# Designing a minibinder for an alpha/beta hydrolase

The target is an alpha/beta hydrolase family protein from *Solimicrobium silvestre*, possibly a single domain of it.

Target sequence: MANMSHFKRLPSIQIPTKVIAGELDVSCPPELMRNDIAQQIPNARMHVIAGATHMISLTKPVELAALLLEK

Starting binder: GSASIKEKEDGSLKIFVKSKKGKEYEIEIKDYDPEASPDSESFLIHQDKDGYAFILFSSFSLEALKNLAEVLLEKLNN

Predicted starting complex, target first:
């Protein structure tokens, strides 16, 4: 289970935020990322990468790079 | 163009990419631990000059991060 202590300040994030999760991630699954991260940030959008596991940069590097470069 | 990865003293990594035309992109991976197990978590926070951020939790290996940097460079060189 991921250590979520870094996110005590999520409501204070005021800038537009893209929250990214892997579809097949069992450690940080999309529903957890939506409920615990994206919904706690005022201007967040949720993105799920199909076929990605917890090692997103290993399993879906092209898709991750595209999301990082897209605004 | 060029791509580089630099480990900072606070345990984070910075990926810096500069395209052949001089377009620059950087991302910072917080809480990177090179000695952690493959299932350890790191998260990525990147803020560009326009104030946009990214949050994900993922395991990162150095080899996977080097490949990500190369993919970023290729996309910037388009």
């Amino acid at each position: 289970m991921a250590n979520m202590s870094h996110f005590k300040r999520l409501p204070s994030i005021q800038i537009p935020t893209k929250v990214i999760a892997g579809e097949l991630d069992v450690s940080c699954p999309p529903e957890l990322m939506r409920n615990d991260i994206a919904q706690q940030i005022p201007n967040a959008r949720m993105h799920v990468i199909a076929g990605a596991t917890h090692m997103i940069s290993l399993t879906k590097p092209v898709e991750l790079a595209a999301l990082l470069l897209e605004k | 163009g060029s791509a580089s990865i630099k480990e900072k003293e606070d345990g984070s990594l910075k990926i810096f990419v500069k395209s052949k035309k001089g377009k620059e992109y950087e991302i910072e991976i917080k809480d990177y631990d090179p000695e952690a197990s493959p299932d350890s978590e790191s998260f990525l926070i990147h803020q560009d000059k326009d104030g946009y951020a990214f949050i994900l939790f993922s395991s990162f290996s150095l080899e996977a991060l080097k490949n990500l940097a190369e993919v970023l460079l290729e996309k910037l060189n388009n």

Every structure and binding outcome described here is a computational prediction, not a measurement.

## Helix 1 and the binder's sheet

The mutation F43S, in binder strand 4, leaves predicted binding about the same. Phenylalanine rests against target H6, whereas serine touches the neighboring target F7, and binder L44 loses contact with target L68. The aromatic ring appears dispensable, but removing it gains nothing, so the starting design remains the current lead.

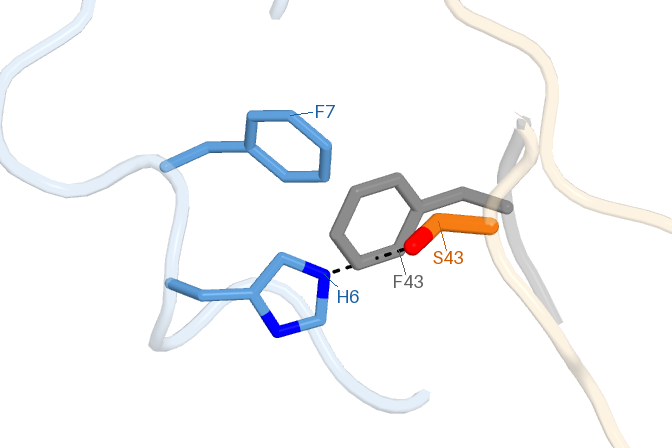
F43S beside target H6 and F7, with the old side chain in gray, the new one in orange and target residues in blue. Dashes in these pictures mark polar contacts in a single prediction; some don't hold up in repeat predictions, and the text doesn't count them.

L72R, in binder helix 1, is predicted to weaken binding severely. The leucine lies against target A65 and L69, and with arginine the binder can no longer be placed reliably on the target. A charged group is probably costly to bury against this nonpolar helix face. Leucine stays.

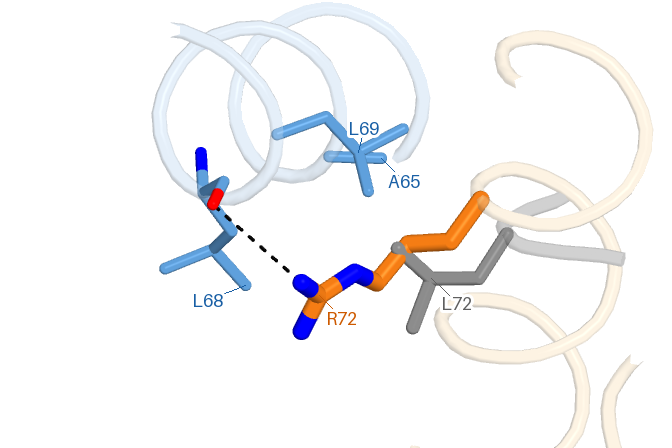
L72R with target A65, L68 and L69.

At the same position, L72V is computed to be roughly neutral. Valine still reaches target A65 and L69, and binder L68 picks up a contact with target P61. A smaller hydrophobic side chain seems sufficient here, but the current lead is unchanged.

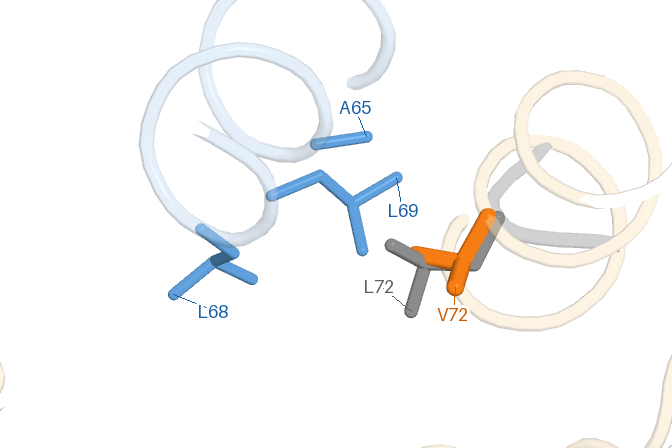
L72V with target A65, L68 and L69.

Y52W, in binder strand 5, makes little difference to predicted binding. Tyrosine contacts target P16 and K71, while tryptophan keeps P16 and trades K71 for target T17 and K18. Binder L56 also loses touch with target L64. The gains and losses may cancel, and tyrosine is retained.

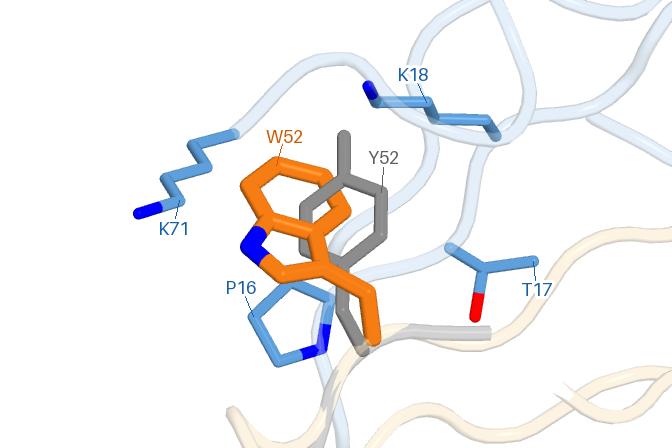
Y52W near target P16, T17, K18 and K71.

The variant combining E41T, in a binder loop, with F57R, in strand 5, is a better predicted binder. Glutamate hydrogen-bonds to the backbone of target A2 and lies against A2 and C28, whereas threonine only grazes target C28 and H54. Arginine keeps the phenylalanine's contacts with target C28, M33 and I37, presumably through its long aliphatic stem, but gives up target F7. These reduced contacts do not explain the gain, and neither mutation can be credited alone. Both enter the current lead.

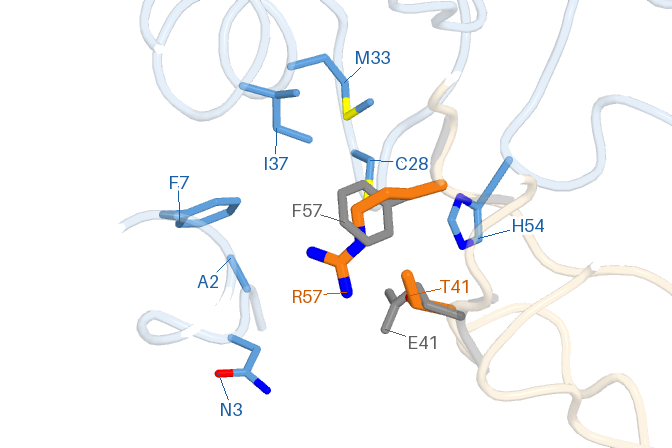
E41T and F57R among target A2, N3, F7, C28, M33, I37 and H54.

Together, L65F and L68A in binder helix 1 are computed to be highly unfavorable. In the current lead, binder L68 sits against target L64 and A65, while binder L65 has no consistent contact with the target. The variant yields no trustworthy bound arrangement. Alanine may leave a hollow at the interface, or phenylalanine may disturb the binder's own packing. Neither is kept.

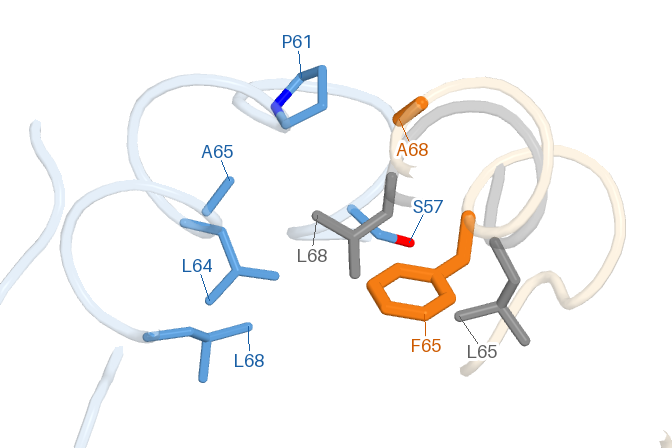
L65F and L68A, superimposed on the earlier design's pose, with target S57, P61, L64, A65 and L68.

Pairing R57M in strand 5 with S59P in the following loop leaves expected binding essentially unchanged. Methionine keeps the contacts with target C28, M33 and I37 and adds target A2 and F7. Proline, which has no backbone NH, replaces serine's backbone hydrogen bond to target H54 with packing against target H54 and M55. Binder I27 and L68 both gain contact with target L68. The extra packing may offset the lost bond, and the pair is not adopted.

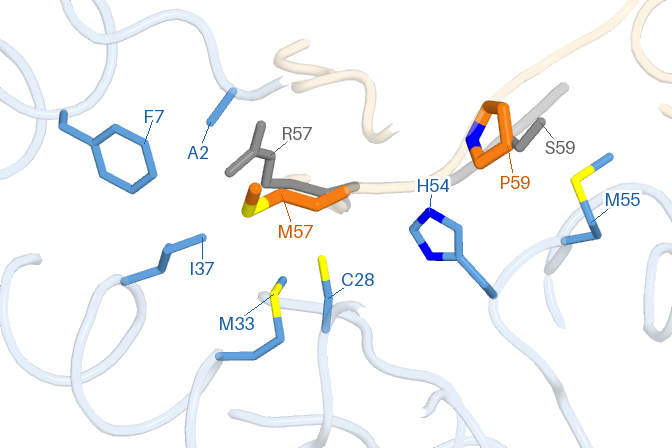
R57M and S59P with target A2, F7, C28, M33, I37, H54 and M55.

I55L in strand 5, made with K75W in helix 1, gives a poorer predicted binder. Leucine preserves the backbone hydrogen bonds to target K18 and I20, but its side chain leaves target T17 and I37 for F7. Tryptophan keeps lysine's contacts with target A66 and L69 and exchanges target V62 and A65 for E70. Binder L68 also gains target S57. Either mutation could be responsible, perhaps by giving up a well-fitted contact, and both are dropped.

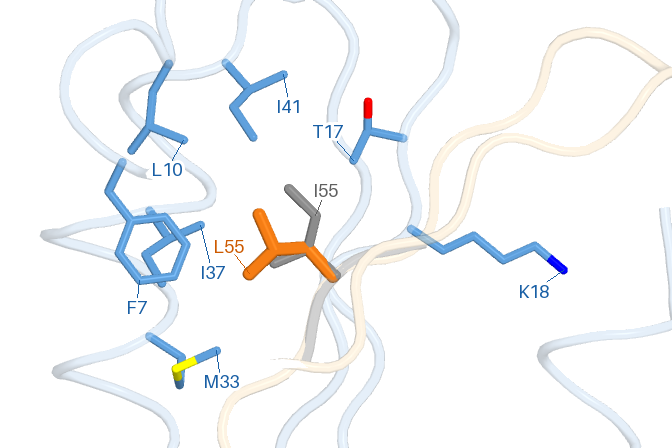
I55L among target F7, L10, T17, K18, M33, I37 and I41.

## An outer loop, helix 1 and the paired strand

E9K has no appreciable effect on predicted binding. Neither residue makes lasting contact with the target from this binder loop, which probably explains why reversing the charge matters so little. The current lead keeps glutamate.

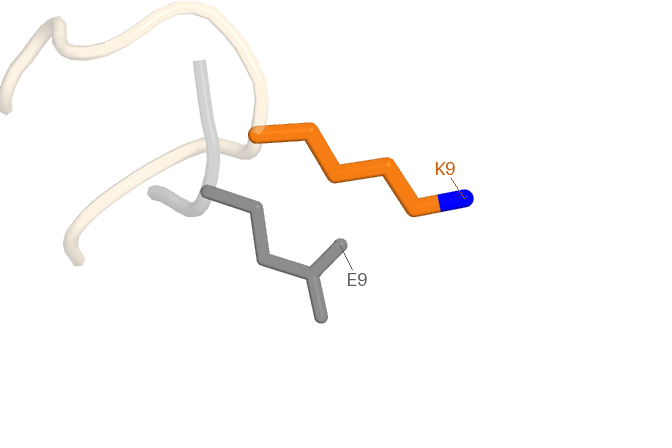
E9K, with no target residue near enough to be drawn.

Back in helix 1, the L72I variant is expected to bind about as well as the current lead. Isoleucine covers the same target A65 and L69, while binder K75 loses contact with target V62. As with valine, nonpolar character seems to matter more than exact shape. The mutation is not carried forward.

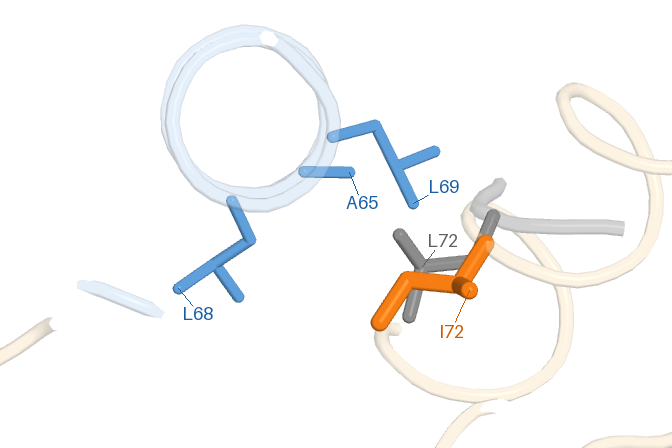
L72I with target A65, L68 and L69.

A53S, in strand 5, is computed to be about neutral. Like alanine, serine touches target I15 and T17 and forms backbone hydrogen bonds with target P16 and K18. Binder K75 again loses target V62. The added hydroxyl appears to fit without finding a new partner, and alanine stays.

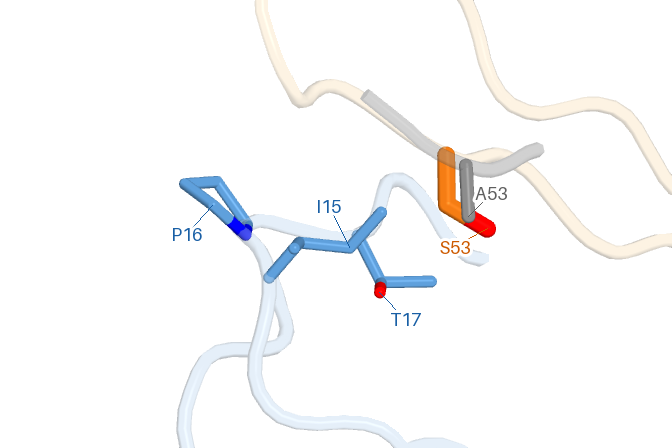
A53S beside target I15, P16 and T17.

One residue along, F54W is predicted to strengthen binding greatly. Tryptophan retains phenylalanine's packing against target K18 and L68, extends it to target E70 and K71, and hydrogen-bonds to the backbone of target L67 and E70. The indole offers a larger surface and an NH donor, which probably suit a site where nonpolar side chains meet free carbonyls at the end of a helix. Although binder K75 loses target V62, this variant becomes the current lead.

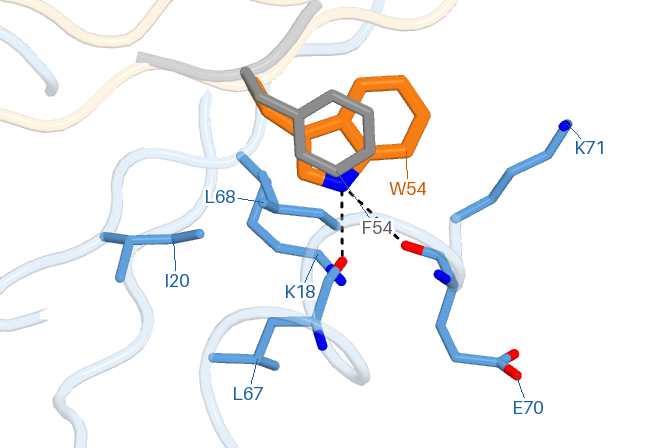
F54W with target K18, I20, L67, L68, E70 and K71.

A64N, in binder helix 1, is expected to help. Asparagine lies against target S57 and L58 just as alanine does, while binder T41 now packs against target H54 and hydrogen-bonds to it. The benefit may therefore be indirect, arising from a small shift in how the binder sits. The mutation joins the current lead.

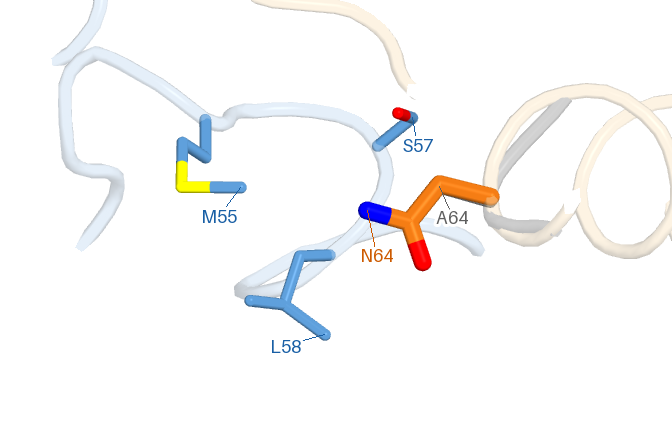
A64N near target M55, S57 and L58.

## Around the target's C-terminus and H54 loop

The reversion W54F is expected to make a much weaker binder. Phenylalanine still touches target K18 and L68, but the packing against target E70 and K71 and the hydrogen bonds to the target backbone disappear. Binder D50 also stops packing against target K71. This supports the inference that the indole secures the target's C-terminal end, and tryptophan is kept.

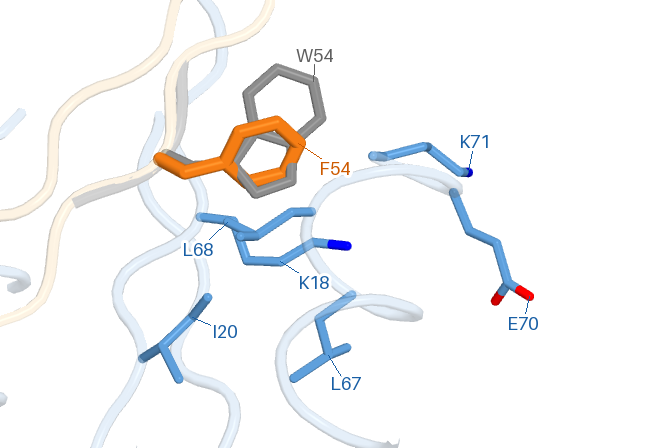
W54F with target K18, I20, L67, L68, E70 and K71.

Combining S59P in the loop with N64D in helix 1 is computed to be strongly unfavorable. Proline again swaps the backbone hydrogen bond to target H54 for packing against target H54 and M55, and aspartate keeps target L58 but loses S57. Binder W54 loses its hydrogen bond to target E70, although binder I55, R57 and V71 gain contacts with target I37, F7 and P61, respectively. Because S59P is tolerated alongside R57M, the new charge at binder position 64 is a plausible cause, but methionine could have masked a cost of proline. Neither mutation is adopted.

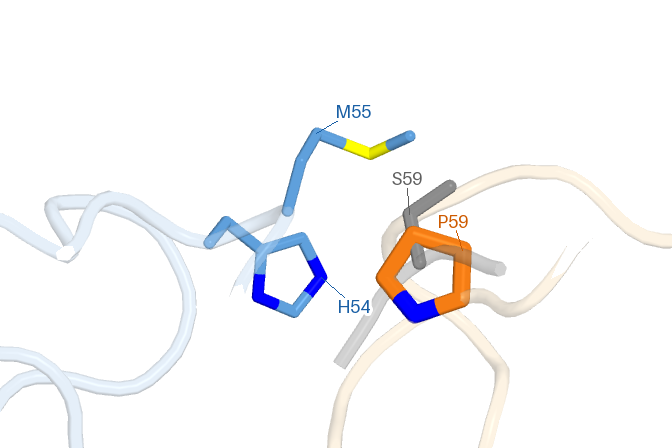
S59P beside target H54 and M55.

Y52E, in strand 5, is expected to hurt badly. Tyrosine rests against target P16 and K71, whereas glutamate only brushes these and target I15, K18 and E70. Binder D50 no longer packs against target K71, and binder W54 loses both its packing and its hydrogen bond with target E70. New contacts from binder F43 to target M4 and from binder I55 to target I37 do not make up the difference. Since tryptophan is tolerated here, an aromatic ring probably supports this corner of the interface. Tyrosine stays.

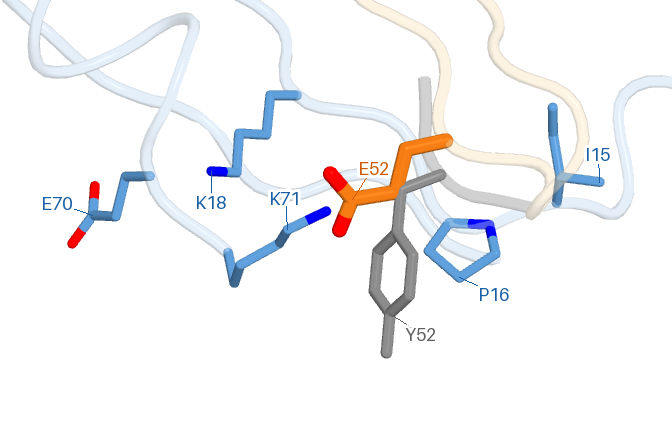
Y52E near target I15, P16, K18, E70 and K71.

In strand 4, L44I produces a far poorer predicted binder. Leucine reaches target L68, but isoleucine makes no stable contact with the target. Binder W54 again lets go of target E70 and binder D50 stops packing against target K71, while binder I55 gains target I37. Branching closer to the backbone may spoil the fit around target L68 and loosen the neighboring contacts. Leucine is retained.

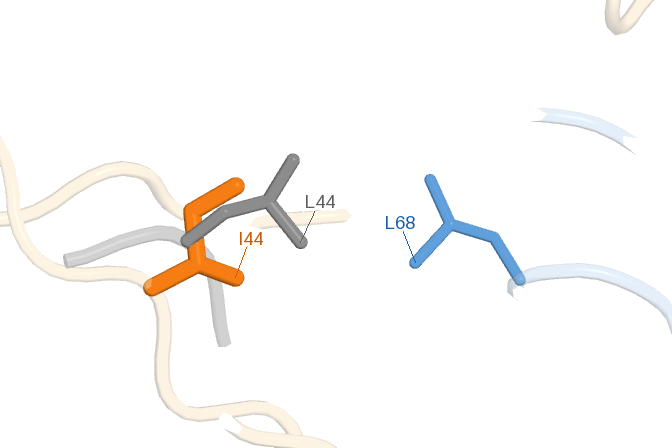
L44I with target L68.

## The whole interface

The best design carries E41T, F54W, F57R and A64N. It is predicted to bind far better than the starting design, and its interface is modelled with confidence.

Final binder: GSASIKEKEDGSLKIFVKSKKGKEYEIEIKDYDPEASPDSTSFLIHQDKDGYAWILRSSFSLENLKNLAEVLLEKLNN

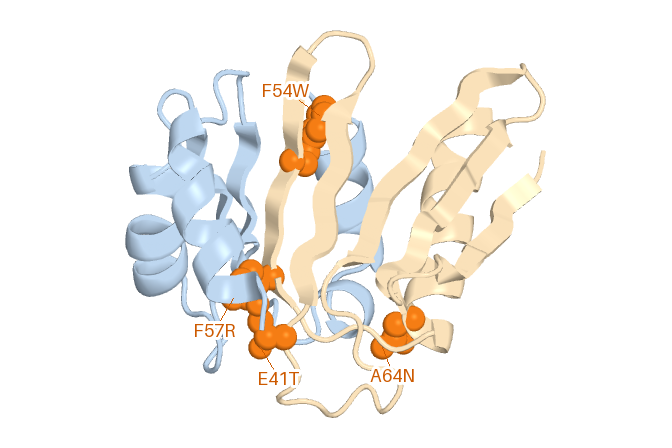
The final complex, with the target in pale blue, the binder in pale orange and side chains that differ from the start as orange spheres.

The predictions favor a binder that pairs strand 5 with the target backbone from P16 to I20, through binder positions 53 and 55, and grips the target's C-terminal end. The clearest preference is for tryptophan over phenylalanine at binder position 54, supported by leucine at 44 and an aromatic residue at 52. Along binder helix 1, they favor a nonpolar face against target L64, A65 and L69, with leucine, valine or isoleucine all acceptable at position 72. Asparagine is preferred to alanine at binder position 64, while binder T41 and R57 are supported only as a pair. Binder positions 9, 43 and 53 tolerate the mutations tried.

The predictions argue against arginine at binder position 72, glutamate at 52 and even the conservative isoleucine at 44. They also disfavor L65F with L68A, I55L with K75W, and S59P with N64D, although the responsible mutation in each pair is unresolved.